# Substitutions in a nanobody designed against a bacterial glutaredoxin

Target, bacterial glutaredoxin: MDVKEETSAAKKLGAEKARELIKSASRIVVMKGKKVTTFDRKQDKPSEDEMLAAMLGTTGNLRAPTVVRGKTVLVGFNAEIYEEFLG

Starting nanobody: QVQLVESGGALVQPGGSLRLSCAASGFTDSNGLMSWYRQAPGKEREWVAAIWKKRDYISYEDSVKGRFTISRDDARNTVYLQMNSLKPEDTAVYYCARFDRVGGVRRQYWGQGTQVTVSS

Co-folded model of the target and the binder:
């Protein structure tokens, strides 16, 4: 299964791209430093605003890196999560 | 013993370039997730770039995209960070790290760091 990195350079494009990912994903994992937040859309029913707030940076861009594998989206970088999910 | 050793850190003027090296020894393969991190005085260590042969994967933190390039040379067991268009905010100790899994057990290894100073 291929890993695809998603990027966005502008605030407007960041939110638009994030909404596309939210629509297509069953699970979104957001990594900020040591903090890992998981949005499982079937179990938790998180709001779009809640997910956007986690996925976007202070400039409104989609936080880098963002990768997609199957129905799971990883936002940000955490080597332990990367090894677990993608290893 | 397994070991990661960074080198290439120096004092450089803004706009300049440096290439950092991370020499790995004692590892049986090159399949680990290799990353560069940096830590400026008084700040937490932050991720900069990653390269992962196993997944054919390379990524960068937003502030370094287009300026930094991560690469590897498997024959020398070395990972590089080419840093161009350096800015004062790139000043930090740069660390190389390897993350892998053997028999389901996660392992992580860190080098000792190399100082990069960008100043006129």
């Amino acid at each position: 299964m291929d890993v695809k990195e998603e990027t966005s350079a502008a605030k407007k494009l960041g939110a638009e791209k994030a909404r596309e990912l939210i629509k297509s994903a069953s699970r979104i994992v957001v990594m900020k430093g040591k903090k890992v937040t998981t949005f499982d859309r079937k179990q938790d029913k998180p709001s779009e605003d809640e997910m956007l707030a986690a996925m976007l940076g202070t400039t409104g861009n989609l936080r880098a890196p963002t990768v997609v594998r199957g129905k799971t989206v990883l936002v940000g970088f955490n080597a332990e999560i990367y090894e677990e999910f993608l290893g | 013993q397994v070991q990661l050793v960074e080198s290439g850190g120096a004092l450089v003027q803004p706009g300049g370039s440096l290439r950092l090296s991370c020499a790995a020894s004692g590892f049986t393969d090159s399949n680990g997730l290799m990353s560069w991190y940096r830590q400026a005085p008084g700040k937490e260590r932050e991720w900069v770039a990653a390269i992962w042969k196993k997944r054919d994967y390379i990524s960068y933190e937003d502030s370094v995209k287009g300026r930094f390039t991560i690469s590897r040379d498997d024959a020398r067991n070395t990972v590089y960070l080419q840093m161009n268009s350096l800015k004062p905010e790139d000043t930090a100790v740069y660390y190389c790290a390897r993350f892998d899994r053997v028999g389901g057990v996660r392992r992580q290894y860190w080098g000792q760091g190399t100082q990069v100073t960008v100043s006129s």

The site combines a largely nonpolar patch (target P65, V67, F77, A79, Y82 and L86) with the acidic helix residues E80 and E83 and the terminal G87. Binder L33, W47 and A50 gather around target F77, while CDR2 and CDR3 meet the helix. Numbering is sequential along each chain and follows no antibody scheme.

All structures are computed, and the effect of each substitution is inferred from those predictions rather than measured. Each candidate is made from, and compared with, the best design so far, called the incumbent.

## W to N at position 52

Binder W52, in CDR2, lies against target Y82, E83, L86 and G87. With asparagine here, the candidate is predicted to bind worse and is set aside. It cannot be placed reliably on the target, perhaps because a small amide cannot replace the broad indole surface.

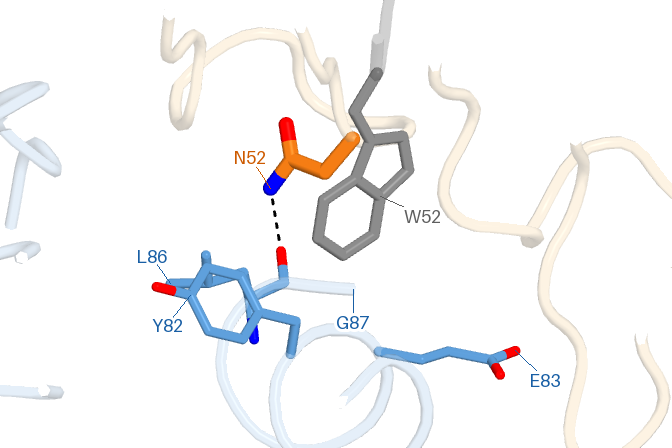
W to N at position 52, with the old side chain gray, the new one orange, and target Y82, E83, L86 and G87 blue. Throughout, dashed lines are the polar contacts of just the one model drawn; the description keeps to bonds found in a majority of the models.

## D to N at position 56

Binder D56, in CDR2, has no consistent target contact. Removing its charge leaves predicted binding essentially unchanged, and the incumbent stays. N56 finds no steady partner either, which may explain the indifference.

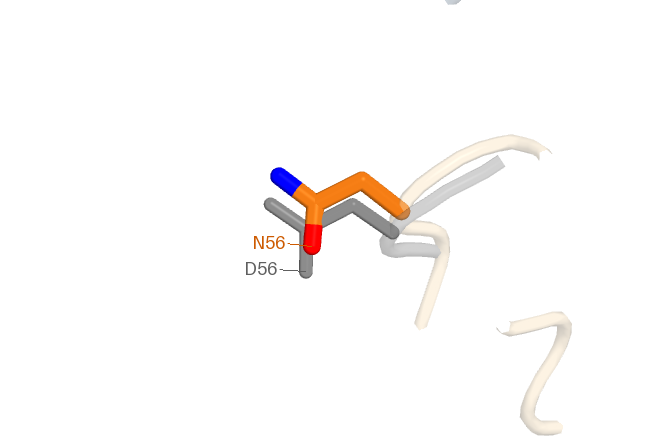
D to N at position 56, with no target residue near enough to draw.

## W to N at position 52 and D to G at position 100

Binder W52 covers the end of the target helix, while D100, in CDR3, only grazes target E83. The pair is predicted to impair binding and is dropped. No convincing complex emerges. N52 alone is already unfavorable, so the effect of G100 is unclear.

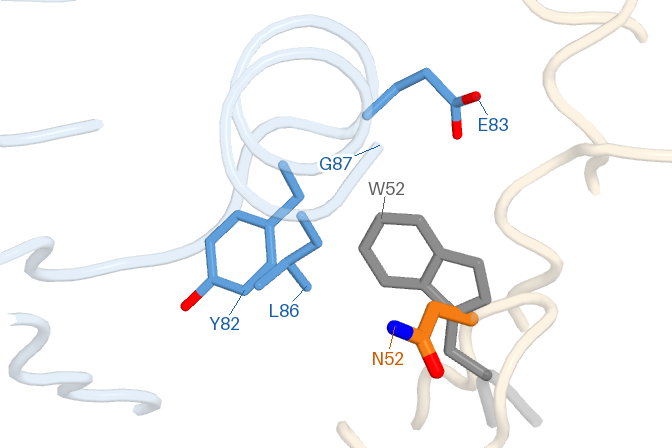
W to N at position 52, beside target Y82, E83, L86 and G87.

## W to S at position 52

Serine replaces the binder ring that rests on target Y82, E83, L86 and G87. This is expected to reduce affinity, and W52 stays. The binder's placement becomes uncertain, plausibly because serine offers too little nonpolar surface.

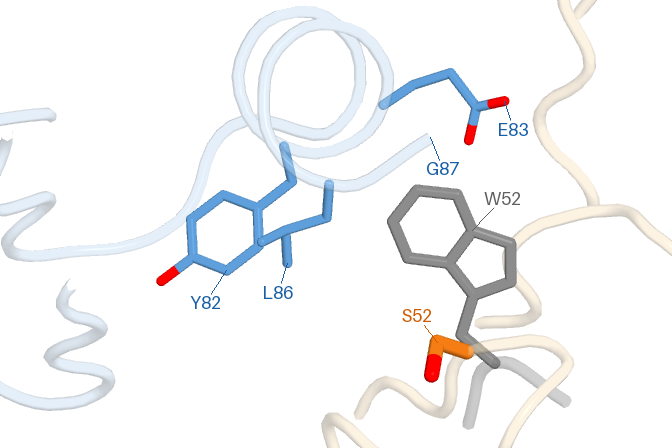
W to S at position 52, beside target Y82, E83, L86 and G87.

## S to R at position 35 and W to Y at position 52

Binder S35, in CDR1, scarcely reaches target F77, whereas W52 lies across the helix end. The candidate is predicted to bind more weakly and is discarded. Without a dependable pose, the cause stays open: arginine may crowd F77, tyrosine may substitute poorly for tryptophan, or both.

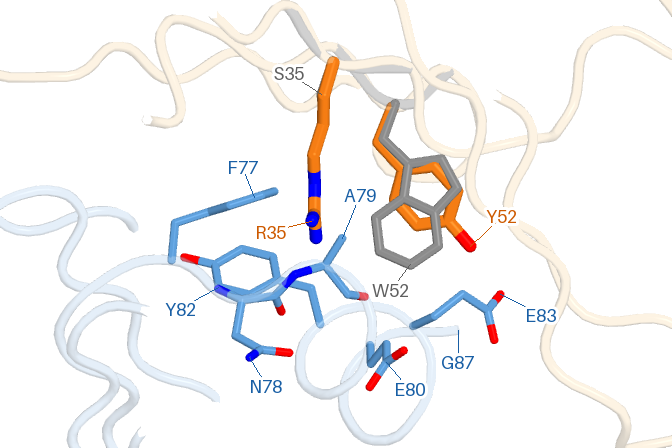
S to R at position 35 and W to Y at position 52, overlaid on the incumbent's pose, with target F77, N78, A79, E80, Y82, E83 and G87.

## R to K at position 106

Binder R106, in CDR3, brushes target E80 and E84. Lysine is predicted to improve binding, and this candidate becomes the incumbent. K106 rests against E80 and forms a salt bridge with it, while binder F99 gains contact with E80 and E83. Since the charge is conserved, the benefit probably comes from how lysine's smaller tip fits beside the helix.

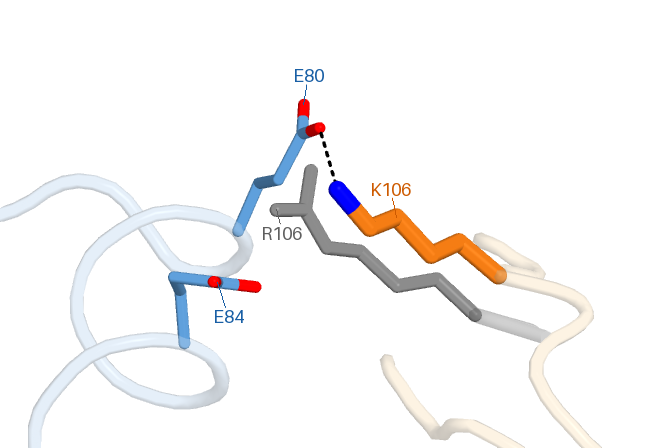
R to K at position 106, with target E80 and E84.

## F to Y at position 99

Binder F99, in CDR3, now touches target A79, E80 and E83. Adding a hydroxyl is expected to enhance affinity, and Y99 is carried forward.

The ring keeps its partners, but its neighbors rearrange. Binder K106 shifts its packing from target E80 to E83 and forms a salt bridge there, as binder R101 loses its hold on E83. Binder K54 also reaches target G87. A more polar ring may suit this acidic edge, although no hydrogen bond from the hydroxyl to the target appears.

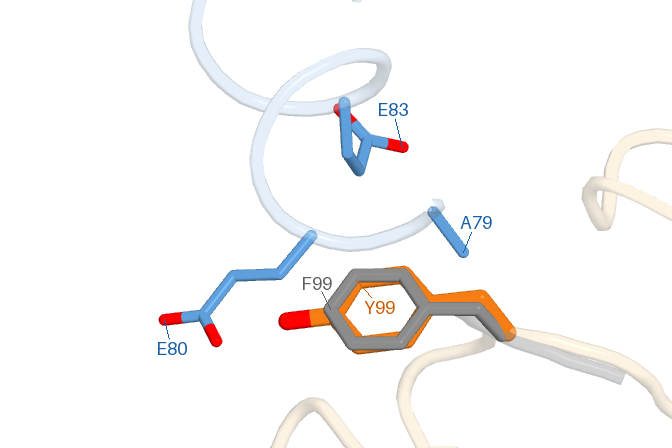
F to Y at position 99, with target A79, E80 and E83.

## W to G at position 52

Glycine removes the binder side chain that spans target Y82, E83, L86 and G87. The candidate is predicted to bind far worse and is rejected. It has no well-defined bound position, probably reflecting lost packing and perhaps a looser loop.

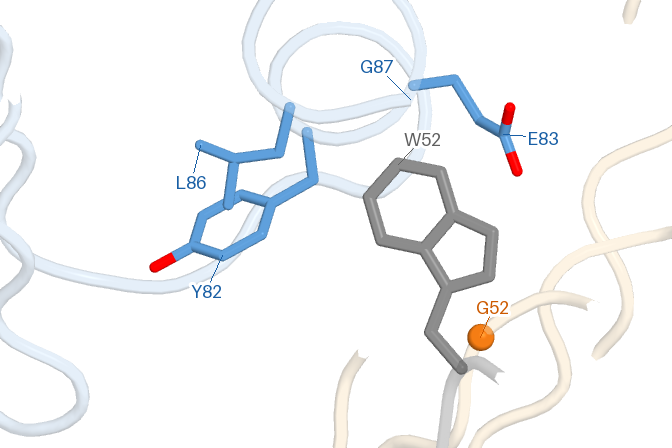
W to G at position 52, with target Y82, E83, L86 and G87.

## L to W at position 33 and R to L at position 55

Binder L33, in CDR1, contacts target F77 and A79. Binder R55, in CDR2, touches target G87 and hydrogen-bonds to the backbone of L86 and G87, though it lies near the like-charged R69. Together the substitutions are expected to reduce affinity greatly, and neither is kept. No reliable pose remains. Crowding by tryptophan and loss of arginine's hydrogen bonds are both plausible causes.

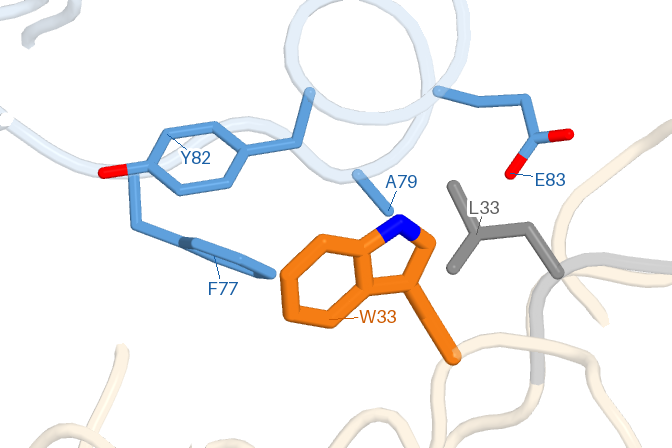
L to W at position 33, with target F77, A79, Y82 and E83.

## W to I at position 52 and K to Y at position 54

Binder W52 covers the helix end, and nearby K54 touches target G87. The modelled interface deteriorates sharply, so the incumbent stands. The complex is too uncertain for contacts to be assigned. Isoleucine may be unable to mimic a flat ring, but Y54 could also contribute.

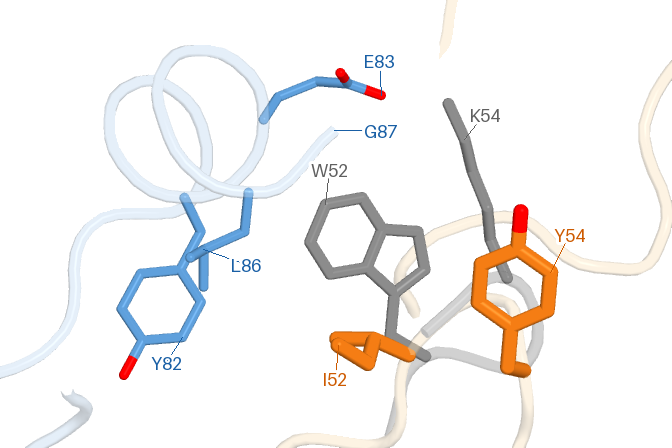
W to I at position 52 and K to Y at position 54, overlaid on the incumbent's pose, with target Y82, E83, L86 and G87.

## D to N at position 56 and Y to F at position 57

Binder D56 still lacks a steady partner, while Y57 contacts target V67 and Y82 and hydrogen-bonds to the latter. This candidate is predicted to bind more tightly, and both substitutions enter the incumbent.

CDR2 now engages the target's N-terminal segment. N56 touches and hydrogen-bonds to target D2, and F57 sits against V3, P65 and Y82. Binder R55 gains packing and a backbone-to-backbone hydrogen bond with target V3, and binder S59 hydrogen-bonds to target E5. Removing a negative charge may ease the approach to D2, while losing the hydroxyl may let the ring resettle. N56 alone is neutral in the starting design and F57 is untested alone, so the credit belongs to the pair.

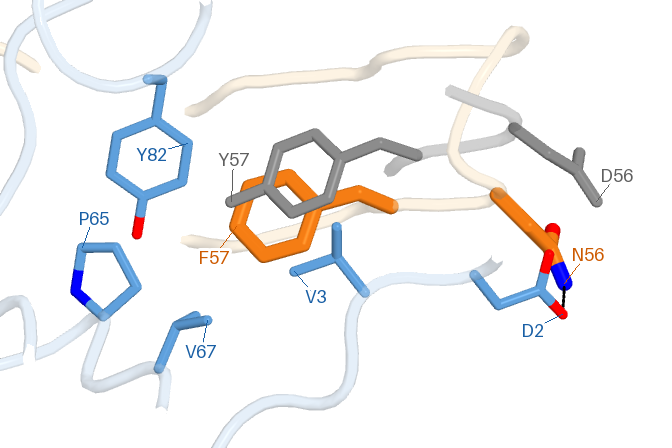
D to N at position 56 and Y to F at position 57, with target D2, V3, P65, V67 and Y82.

## L to V at position 33

Valine shortens the binder side chain that meets target F77 and A79. The substitution is predicted to impair binding severely, and L33 stays. V33 retains both partners, but binder R55 loses its contacts with target V3, and N56 its hydrogen bond to D2. New salt bridges, from binder R101 to E83 and K106 to E80, do not compensate. The shorter residue may shift the binder away from the N-terminal segment.

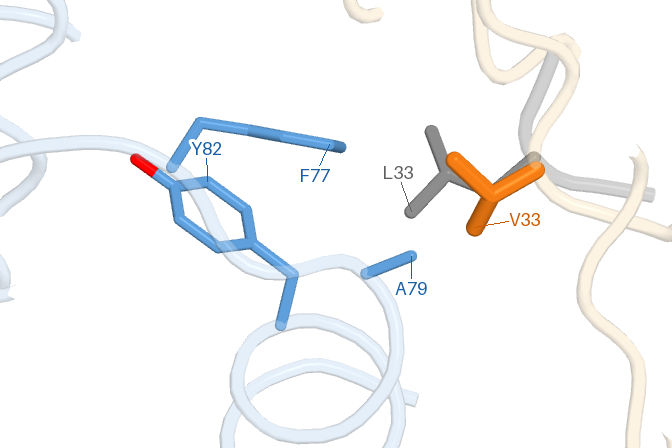
L to V at position 33, with target F77, A79 and Y82.

## Y to E at position 99

Binder Y99 lies along target A79, E80 and E83. Glutamate here is expected to reduce affinity and is not adopted. E99 touches A79 and E83 but not E80, and the salt bridge to E83 passes from binder K106 to R101. A negative charge probably suits this acidic surface less well than a ring does.

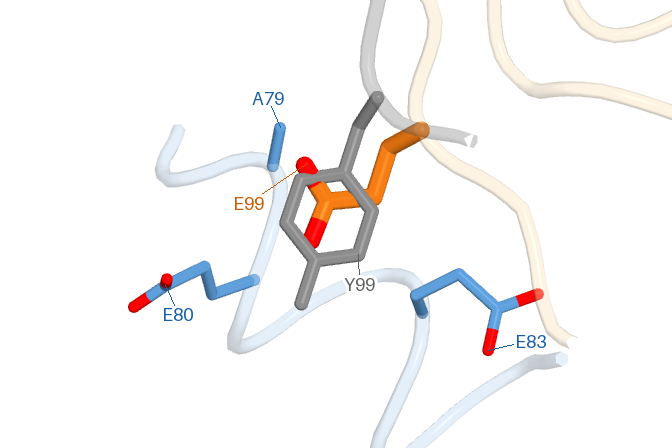
Y to E at position 99, with target A79, E80 and E83.

## Y to F at position 99

This reversal removes the hydroxyl from the binder ring on target A79, E80 and E83. The candidate is predicted to bind worse, so Y99 remains. F99 has the same partners, but salt bridges from binder K106 to target E83 and binder K65 to target E5 disappear. The hydroxyl again seems to act indirectly, by a route the contacts do not reveal.

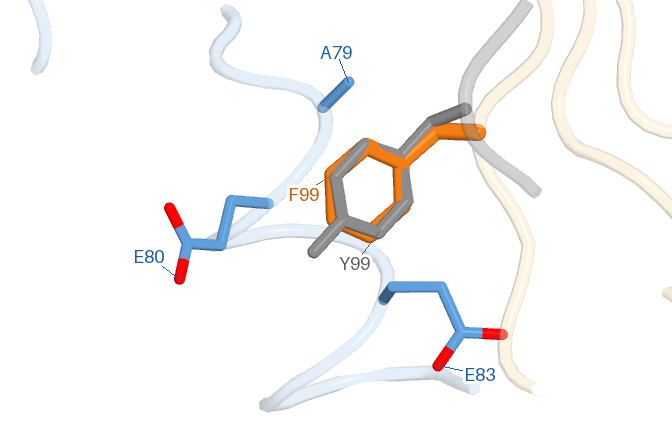
Y to F at position 99, with target A79, E80 and E83.

## N to Y at position 56

Binder N56 touches and hydrogen-bonds to target D2. With tyrosine, the modelled interface deteriorates, and N56 is retained. Y56 finds no consistent partner. Target V3 loses its backbone bond to binder R55 and its contact with F57, and the salt bridge between binder K65 and target E5 goes too. The small amide probably helps hold this whole segment in place.

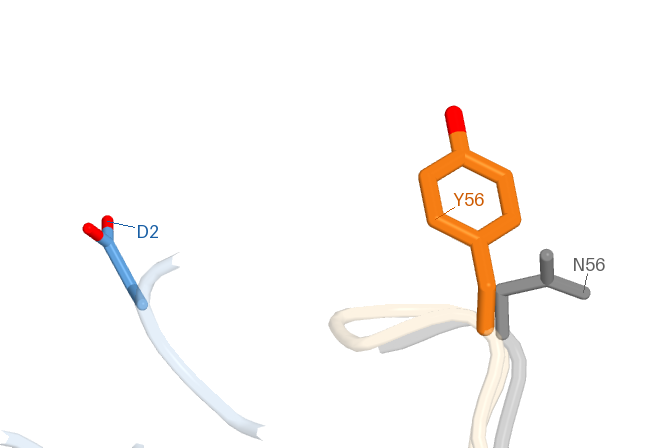
N to Y at position 56, with target D2.

## L to F at position 33

Phenylalanine enlarges the binder side chain beside target F77 and A79. This candidate is predicted to bind much more weakly and is set aside. F33 keeps F77 but trades A79 for Y82. Binder W52 loses Y82 and G87, while R55 gains packing against L86 and loses its backbone bond to V3. The added ring appears to compete with W52 for space.

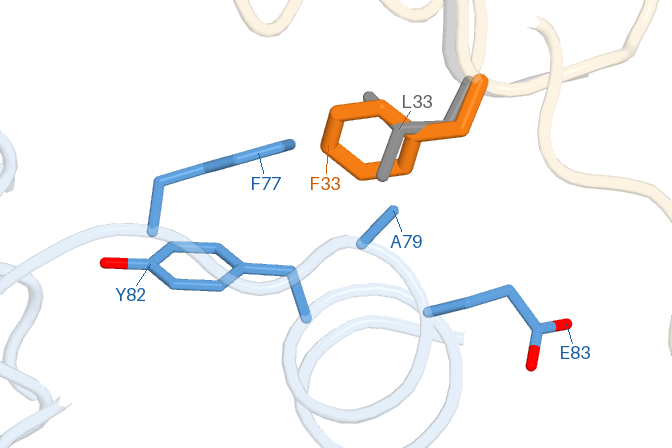
L to F at position 33, with target F77, A79, Y82 and E83.

## The resulting design

The best design carries D to N at position 56, Y to F at position 57, F to Y at position 99 and R to K at position 106. It is predicted to bind far better than the start, and its interface is modelled with confidence.

Final nanobody: QVQLVESGGALVQPGGSLRLSCAASGFTDSNGLMSWYRQAPGKEREWVAAIWKKRNFISYEDSVKGRFTISRDDARNTVYLQMNSLKPEDTAVYYCARYDRVGGVKRQYWGQGTQVTVSS

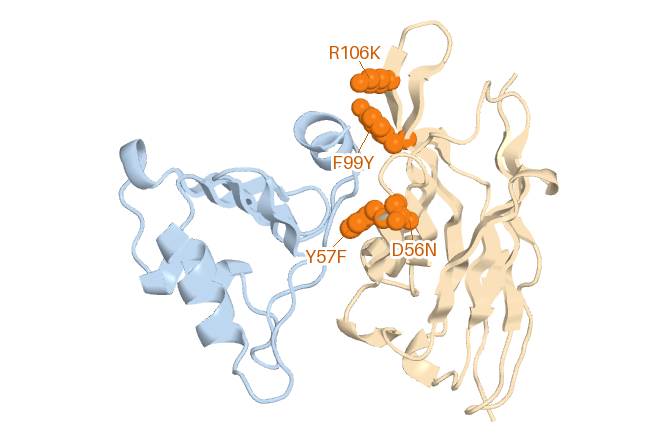
The final complex, with the target pale blue, the binder pale orange and the side chains that differ from the start as orange spheres.

## What this target wants from a binder

The predictions favor a closely fitted nonpolar center, with binder L33, W47 and A50 around target F77 and the broad ring of W52 across the helix end. Beside it, they favor a small neutral amide at position 56 paired with a nonpolar ring at 57, engaging target D2 and V3, while binder R55 hydrogen-bonds to backbone at both ends of the target chain. Along the acidic helix, they prefer tyrosine at 99 and lysine at 106, with binder K54 and K106 both forming salt bridges to target E83.

The same predictions argue against replacing W52, making position 33 smaller or bulkier than leucine, putting a large ring at 56, or giving position 99 a negative charge or a ring without its hydroxyl.